Scientist: The target is a putative bacterial PIN-family toxin from a toxin-antitoxin system: MKRIVLDTNVLVSAFLNPSGAPSQVLTLVLAGELKLLFDQRILDEYAEVLARPRFELESADVAEVLRQVEADGERVAATPSETQMPDADDLPFLEVALTGKADALVTGNVRHFPGRLGVDVLSPRELLQRLEAEK

The starting design is a 66-residue minibinder: SNELWEAYTEIKELMKEFEESEDGDEELKEEIINLLIEAIKMAKEQGNHILVNAFVYMLIKILKSN

Backbone model:
């Protein structure tokens, strides 16, 4: 089973578009095919971003998805990284991915993560393609 | 709703039990299939596309097993 870190933008896209690659990744997480690695900073960001009024998401559904992520996922006690990031808000995802030895960090914005970080950074589509190739 | 997400939790536990079964427990498989069919109907009625997708994936997976 692949162990992944999921960037917030992928989770947002999965809620907003039921038929896209982000939604397919969330389907695999909820079906128990992917293990989601997280820490409290990541969970707090998921909750804060998904609650924004512009997304018009049902608060009960968001809360339950996040409850399932916490219940079924793997909590990581992340070690701080001194890696310089284009966006410092991405640092928790990298720290959890490195500390937890994730198979991939999955993001809709691969270019925000410098190369050679010690973890594979994939788009949702790239992850799905890799999973299909390994069957 | 709470009932739908409780069904999700129950079905996930049964799917895990079935996958850990080496004999392909046909009685458990049929129970899971029936629960998934009912859960999909409920999720569609509630407009919960996230759970429709998860339950449909699980149903296809269990139908292909053994």
């Amino acid at each position: 089973m692949k162990r992944i870190v999921l960037d917030t933008n992928v989770l947002v896209s999965a809620f907003l578009n039921p038929s896209g690659a982000p939604s397919q990744v969330l389907t695999l997480v909820l079906a128990g095919e992917l293990k989601l690695l997280f820490d409290q900073r990541i969970l707090d960001e998921y909750a804060e971003v998904l609650a924004r009024p512009r997304f018009e998401l049902e608060s009960a559904d968001v809360a339950e998805v996040l409850r399932q992520v916490e219940a079924d996922g793997e909590r990581v006690a992340a070690t701080p990284s001194e890696t310089q990031m284009p966006d410092a808000d991405d640092l928790p995802f990298l720290e959890v991915a490195l500390t937890g030895k994730a198979d991939a960090l999955v993001t809709g914005n691969v270019r925000h993560f410098p190369g050679r970080l010690g973890v594979d950074v994939l788009s949702p589509r790239e992850l799905l393609q890799r999973l299909e190739a390994e069957k | 709703s709470n009932e739908l997400w409780e069904a999700y939790t129950e079905i996930k536990e049964l799917m895990k039990e079935f996958e850990e079964s080496e004999d392909g427990d046909e009685e458990l498989k049929e129970e899971i299939i029936n629960l998934l069919i009912e859960a999909i109907k409920m999720a569609k009625e509630q407009g919960n596309h996230i759970l429709v997708n998860a339950f449909v994936y699980m149903l296809i997976k269990i139908l292909k097993s053994n």

Where do they meet?

Colleague: On a mostly helical patch of the target. Binder helix 1 sets Trp5, Tyr8 and Lys12 against target Leu30 and the stretch from Glu64 to Asp72, while helix 3 runs past target Pro18, Thr27, Ala31 and Glu33. Every structure and binding outcome here comes from computation rather than experiment.

Scientist: Does Thr9→Val + Asn53→Val in the binder improve or worsen binding?

Colleague: It worsens predicted binding greatly. Asn53 hydrogen-bonds to target Ser23 and the Pro18 backbone, which valine's side chain cannot do, while Thr9 only grazes target Gln68. Losing those bonds may be responsible, but the variant cannot be placed reliably and neither mutation is isolated.

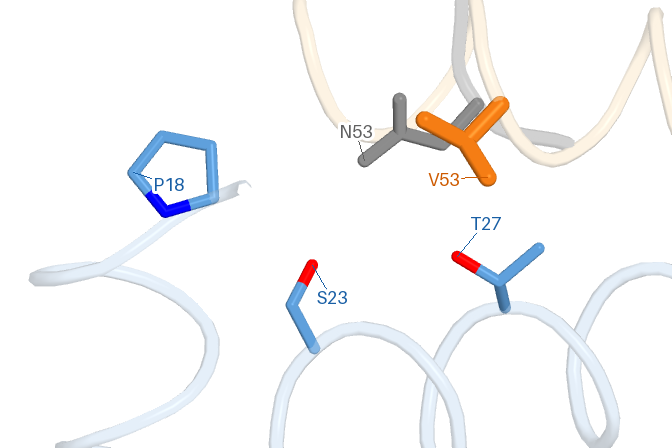
Asn53→Val by target Pro18, Ser23 and Thr27, with the old side chain gray, the new one orange and target residues blue. Throughout, dashed lines are the polar contacts of just the one model drawn; the discussion ignores those that don't recur across predictions.

Scientist: Would Tyr8→Met + Tyr57→Arg leave binding unaffected?

Colleague: No, predicted binding drops. Methionine loses Tyr8's hydrogen bond to the target's Leu30 backbone and most of its packing. Arg57 forms a salt bridge with target Glu33, but leaves Thr27 and Ala31 and approaches the target's like-charged Lys135. Either ring could be missed.

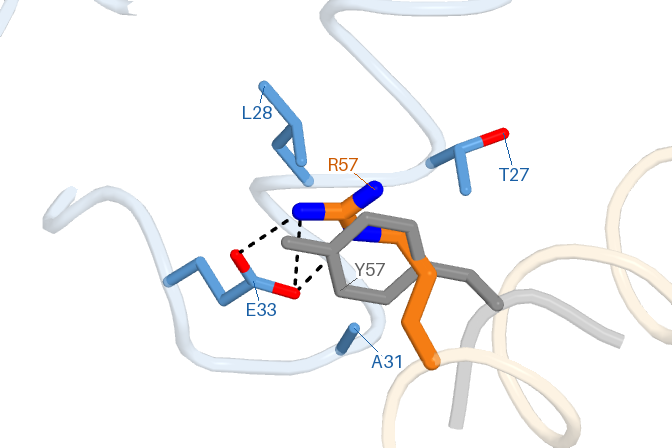
Tyr57→Arg beside target Thr27, Leu28, Ala31 and Glu33.

Scientist: Is Tyr8→Leu + Lys12→Met favourable or unfavourable?

Colleague: Unfavourable, as modelled. Tyr8's hydrogen bond goes again, along with Lys12's salt bridge to target Asp72. Met12 settles against target Leu30 and Ala31, but that nonpolar contact apparently cannot compensate.

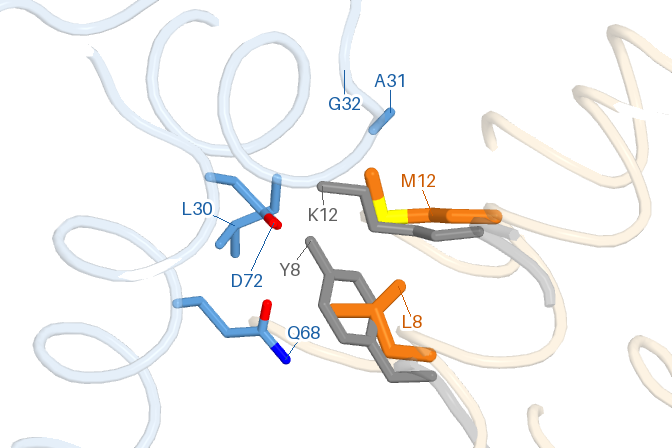
Tyr8→Leu + Lys12→Met near target Leu30, Ala31, Gln68 and Asp72.

Scientist: Would the binder bind better or worse after Tyr57→Phe + Lys61→Tyr?

Colleague: Far worse, the prediction says. Tyr57 lies across target Thr27, Leu28, Ala31 and Glu33, and Lys61 pairs with that glutamate. Removing a hydroxyl and a positive charge may leave it poorly partnered, though there is no trustworthy complex to inspect.

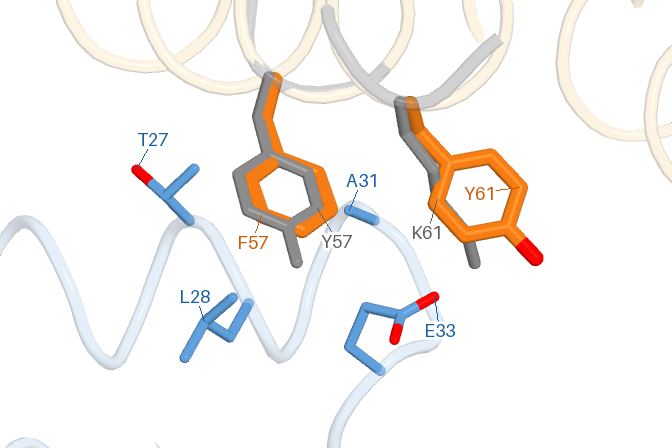
Tyr57→Phe + Lys61→Tyr with target Thr27, Leu28, Ala31 and Glu33.

Scientist: Would Trp5→Leu + His49→Tyr compromise the binder's hold?

Colleague: Yes, the expected hold weakens severely. Trp5 covers target Glu64, Val65 and Gln68, and His49 rests on target Pro18. Leucine may be too small or tyrosine too bulky; the variant's placement is too uncertain to tell.

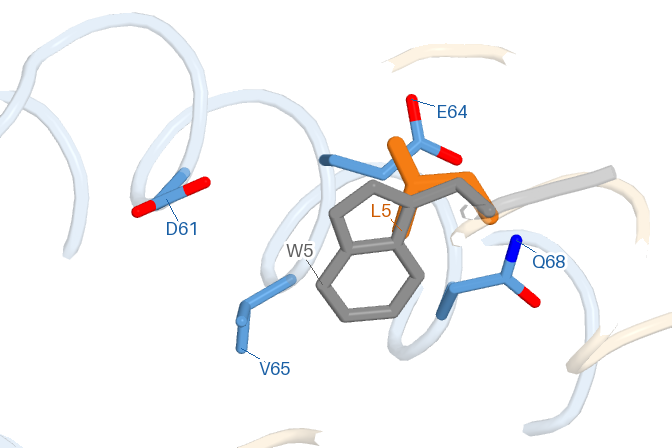
Trp5→Leu, laid onto the parent's pose, near target Asp61, Glu64, Val65 and Gln68.

Scientist: Can you tell me whether Met15→Arg improves or worsens binding?

Colleague: It improves predicted binding greatly. Met15 has no lasting contact, whereas arginine hydrogen-bonds to the target's Ala31 backbone. Its long, positive side chain probably also suits the neighbouring target Glu33. This variant becomes the parent, the design that further mutations build on.

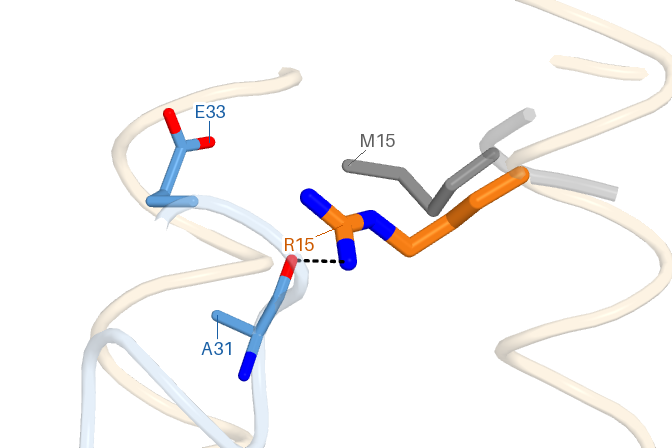
Met15→Arg beside target Ala31 and Glu33.

Scientist: Is it true that Asp23→Gly + Ala54→Val would leave binding unaffected?

Colleague: No, computed binding rises. Ala54 hardly reaches target Thr27 and Leu30, while the larger valine nestles against both. Loop position 23 makes no stable contact either way, so better filling is the likelier cause, though untested alone. Both mutations join the parent.

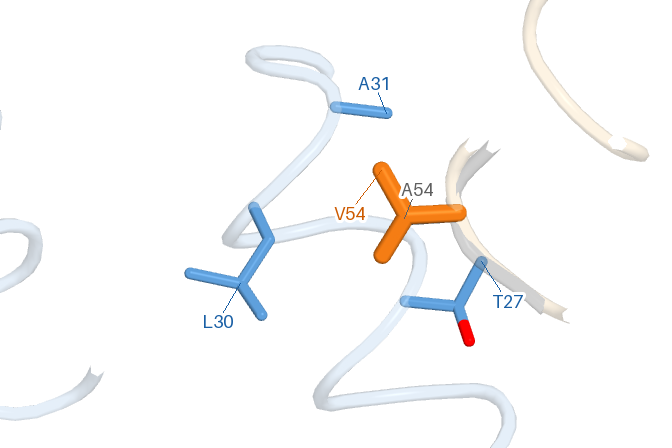
Ala54→Val with target Thr27, Leu30 and Ala31.

Scientist: Is Thr9→Asn favourable or unfavourable?

Colleague: Neither; it looks neutral in the model. Asparagine turns a glancing contact with target Gln68 into a hydrogen bond, perhaps merely replacing one with water. Thr9 stays.

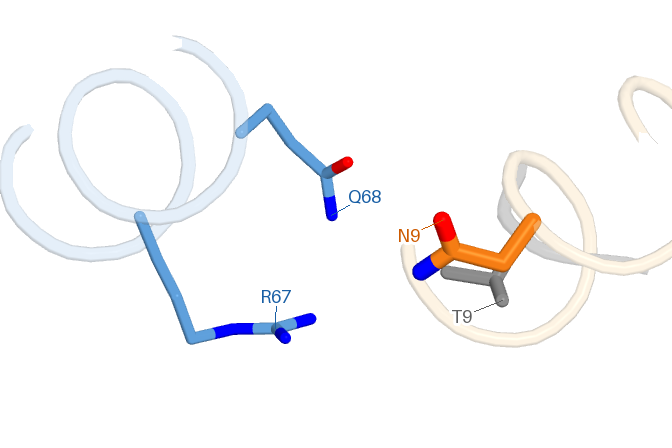
Thr9→Asn near target Arg67 and Gln68.

Scientist: Is binding better or worse after Glu26→Ala + Ile50→Thr?

Colleague: Better, by prediction, though the contacts don't explain it. Ile50 packs against target Phe15 and Leu26, which threonine only brushes, and binder His49 loses its contacts with that phenylalanine. Binder position 26 stays out of the interface. Both mutations carry forward.

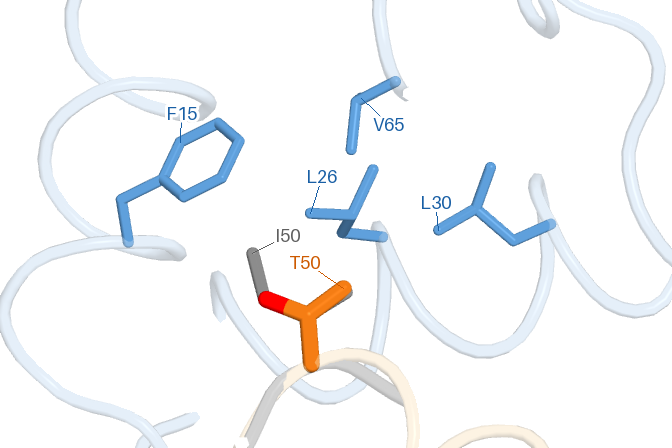
Ile50→Thr among target Phe15, Leu26, Leu30 and Val65.

Scientist: Would Tyr8→Arg + Asn53→Gln compromise the hold?

Colleague: Yes, the modelled hold loosens. Arg8 keeps the bond to target Leu30 and gains polar links to Gln68 and Asp72, while Gln53 keeps asparagine's hydrogen bonds. But their packing on target Leu30 and Thr27, respectively, disappears, as do hydrogen bonds from binder Trp5 and Lys12. Those losses seem to outweigh the gains.

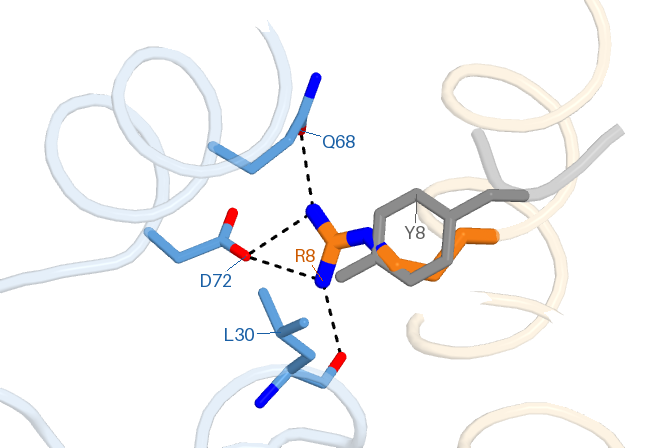
Tyr8→Arg beside target Leu30, Gln68 and Asp72.

Scientist: Does Lys12→Met + Asn48→His improve or worsen binding?

Colleague: It worsens computed binding. Met12 touches target Ala31 but gives up lysine's hydrogen bond to Gln68 and salt bridge to Asp72. His48, in a binder loop, bonds to and packs against target Asp61, which asparagine only skims. The lost lysine looks the likelier cause.

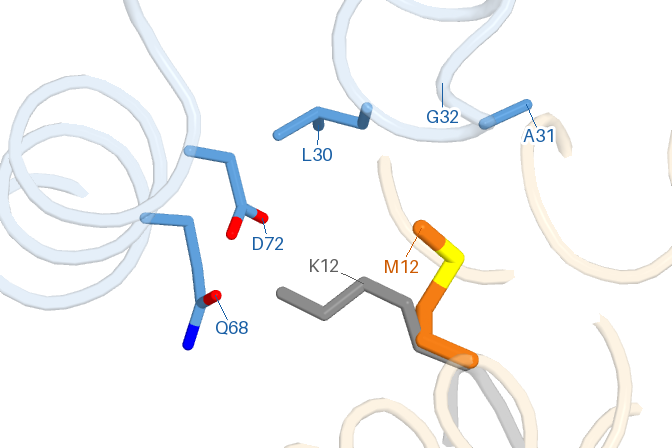
Lys12→Met near target Leu30, Ala31, Gln68 and Asp72.

Scientist: Would Asn48→His alone leave binding unaffected?

Colleague: Yes, predicted binding is essentially unaffected, so Asn48 stays. Histidine makes the same contacts with target Asp61 to no evident benefit, which points to Lys12→Met as the previous variant's liability.

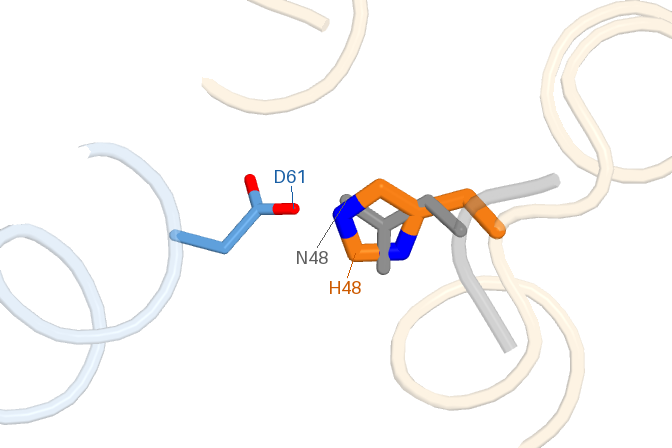
Asn48→His beside target Asp61.

Scientist: Is Lys12→Met + Tyr57→Lys favourable or unfavourable?

Colleague: Strongly unfavourable in the prediction. Lys12's polar links vanish again, and Lys57 retains target Thr27 and Leu28 but not Ala31 or Glu33. Binder Arg15 also loses the salt bridge it makes with target Glu33 in the parent. The larger drop suggests that the ring matters too.

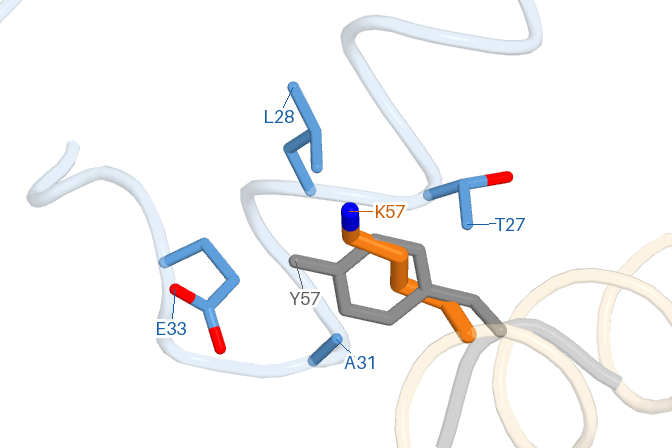
Tyr57→Lys with target Thr27, Leu28, Ala31 and Glu33.

Scientist: Would it bind better or worse after Leu63→Arg?

Colleague: Neither; expected binding is similar. Neither side chain engages the target from this spot on helix 3, and the parent keeps leucine.

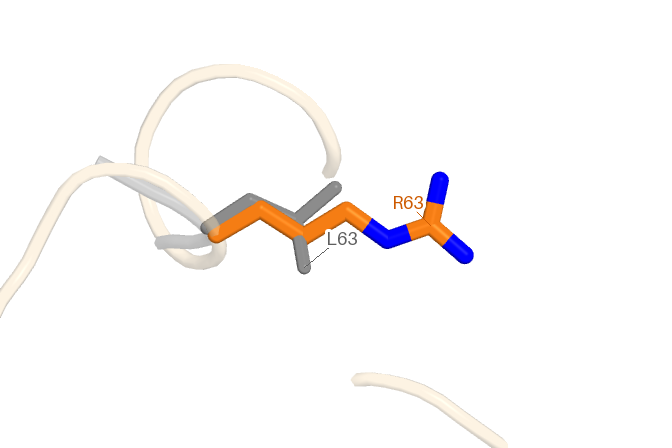
Leu63→Arg, with no target residue near enough to draw.

Scientist: Would Met58→Val compromise the hold?

Colleague: Unlikely; the modelled hold stays about the same. The shorter valine largely withdraws from target Ala31, while binder Ser1 gains a hydrogen bond to target Asp61. The lost packing may be minor or offset. Met58 remains.

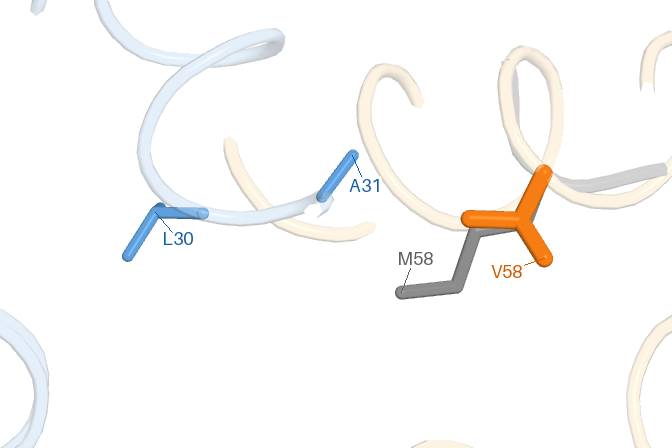
Met58→Val near target Leu30 and Ala31.

Scientist: Does Glu30→Gln + Asn48→His improve or worsen binding?

Colleague: Neither; the prediction is neutral. Binder position 30, on helix 2, has no persistent contact before or after, and His48 again engages target Asp61 without apparent gain. Neither mutation is kept.

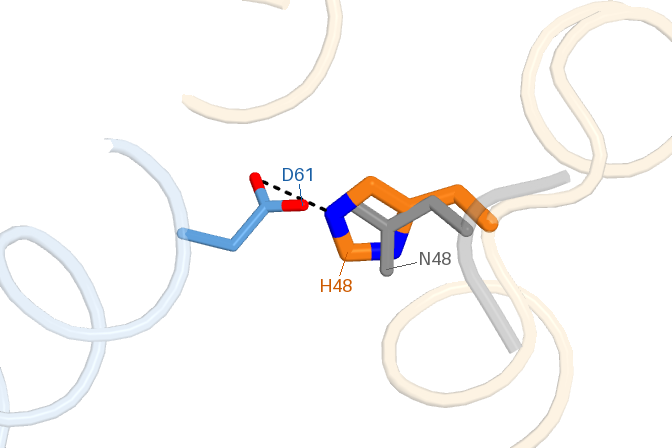
Asn48→His with target Asp61.

Scientist: Which design comes out best overall?

Colleague: The one carrying Met15→Arg + Asp23→Gly + Glu26→Ala + Ile50→Thr + Ala54→Val, with a confidently modelled interface and far better predicted binding than the start: SNELWEAYTEIKELRKEFEESEGGDAELKEEIINLLIEAIKMAKEQGNHTLVNVFVYMLIKILKSN

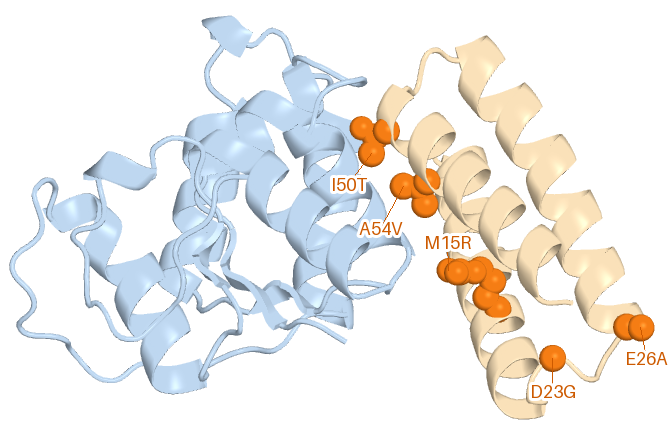
The final complex, target pale blue and binder pale orange, with side chains that differ from the start as orange spheres.

Scientist: So what does this target want from a binder?

Colleague: The predictions favour close packing along target Thr27 to Ala31, flanked by positive charges. On the binder, that means Tyr8, Val54 and Tyr57 for packing, Lys12 facing target Asp72, and Arg15 and Lys61 facing target Glu33. Arg15, which also bonds to the target's backbone, is the one gain isolated by itself. The best design also keeps Trp5's broad ring over target Val65, Asn53's short amide by target Ser23 and Pro18, and His49 on that proline.

The predictions discourage replacing those aromatics, Asn53 or the interface lysines, although that evidence comes from paired mutations. Extra hydrogen bonds from binder positions 9 and 48 bring no clear predicted gain, so a new polar contact is a poor reason to sacrifice existing packing.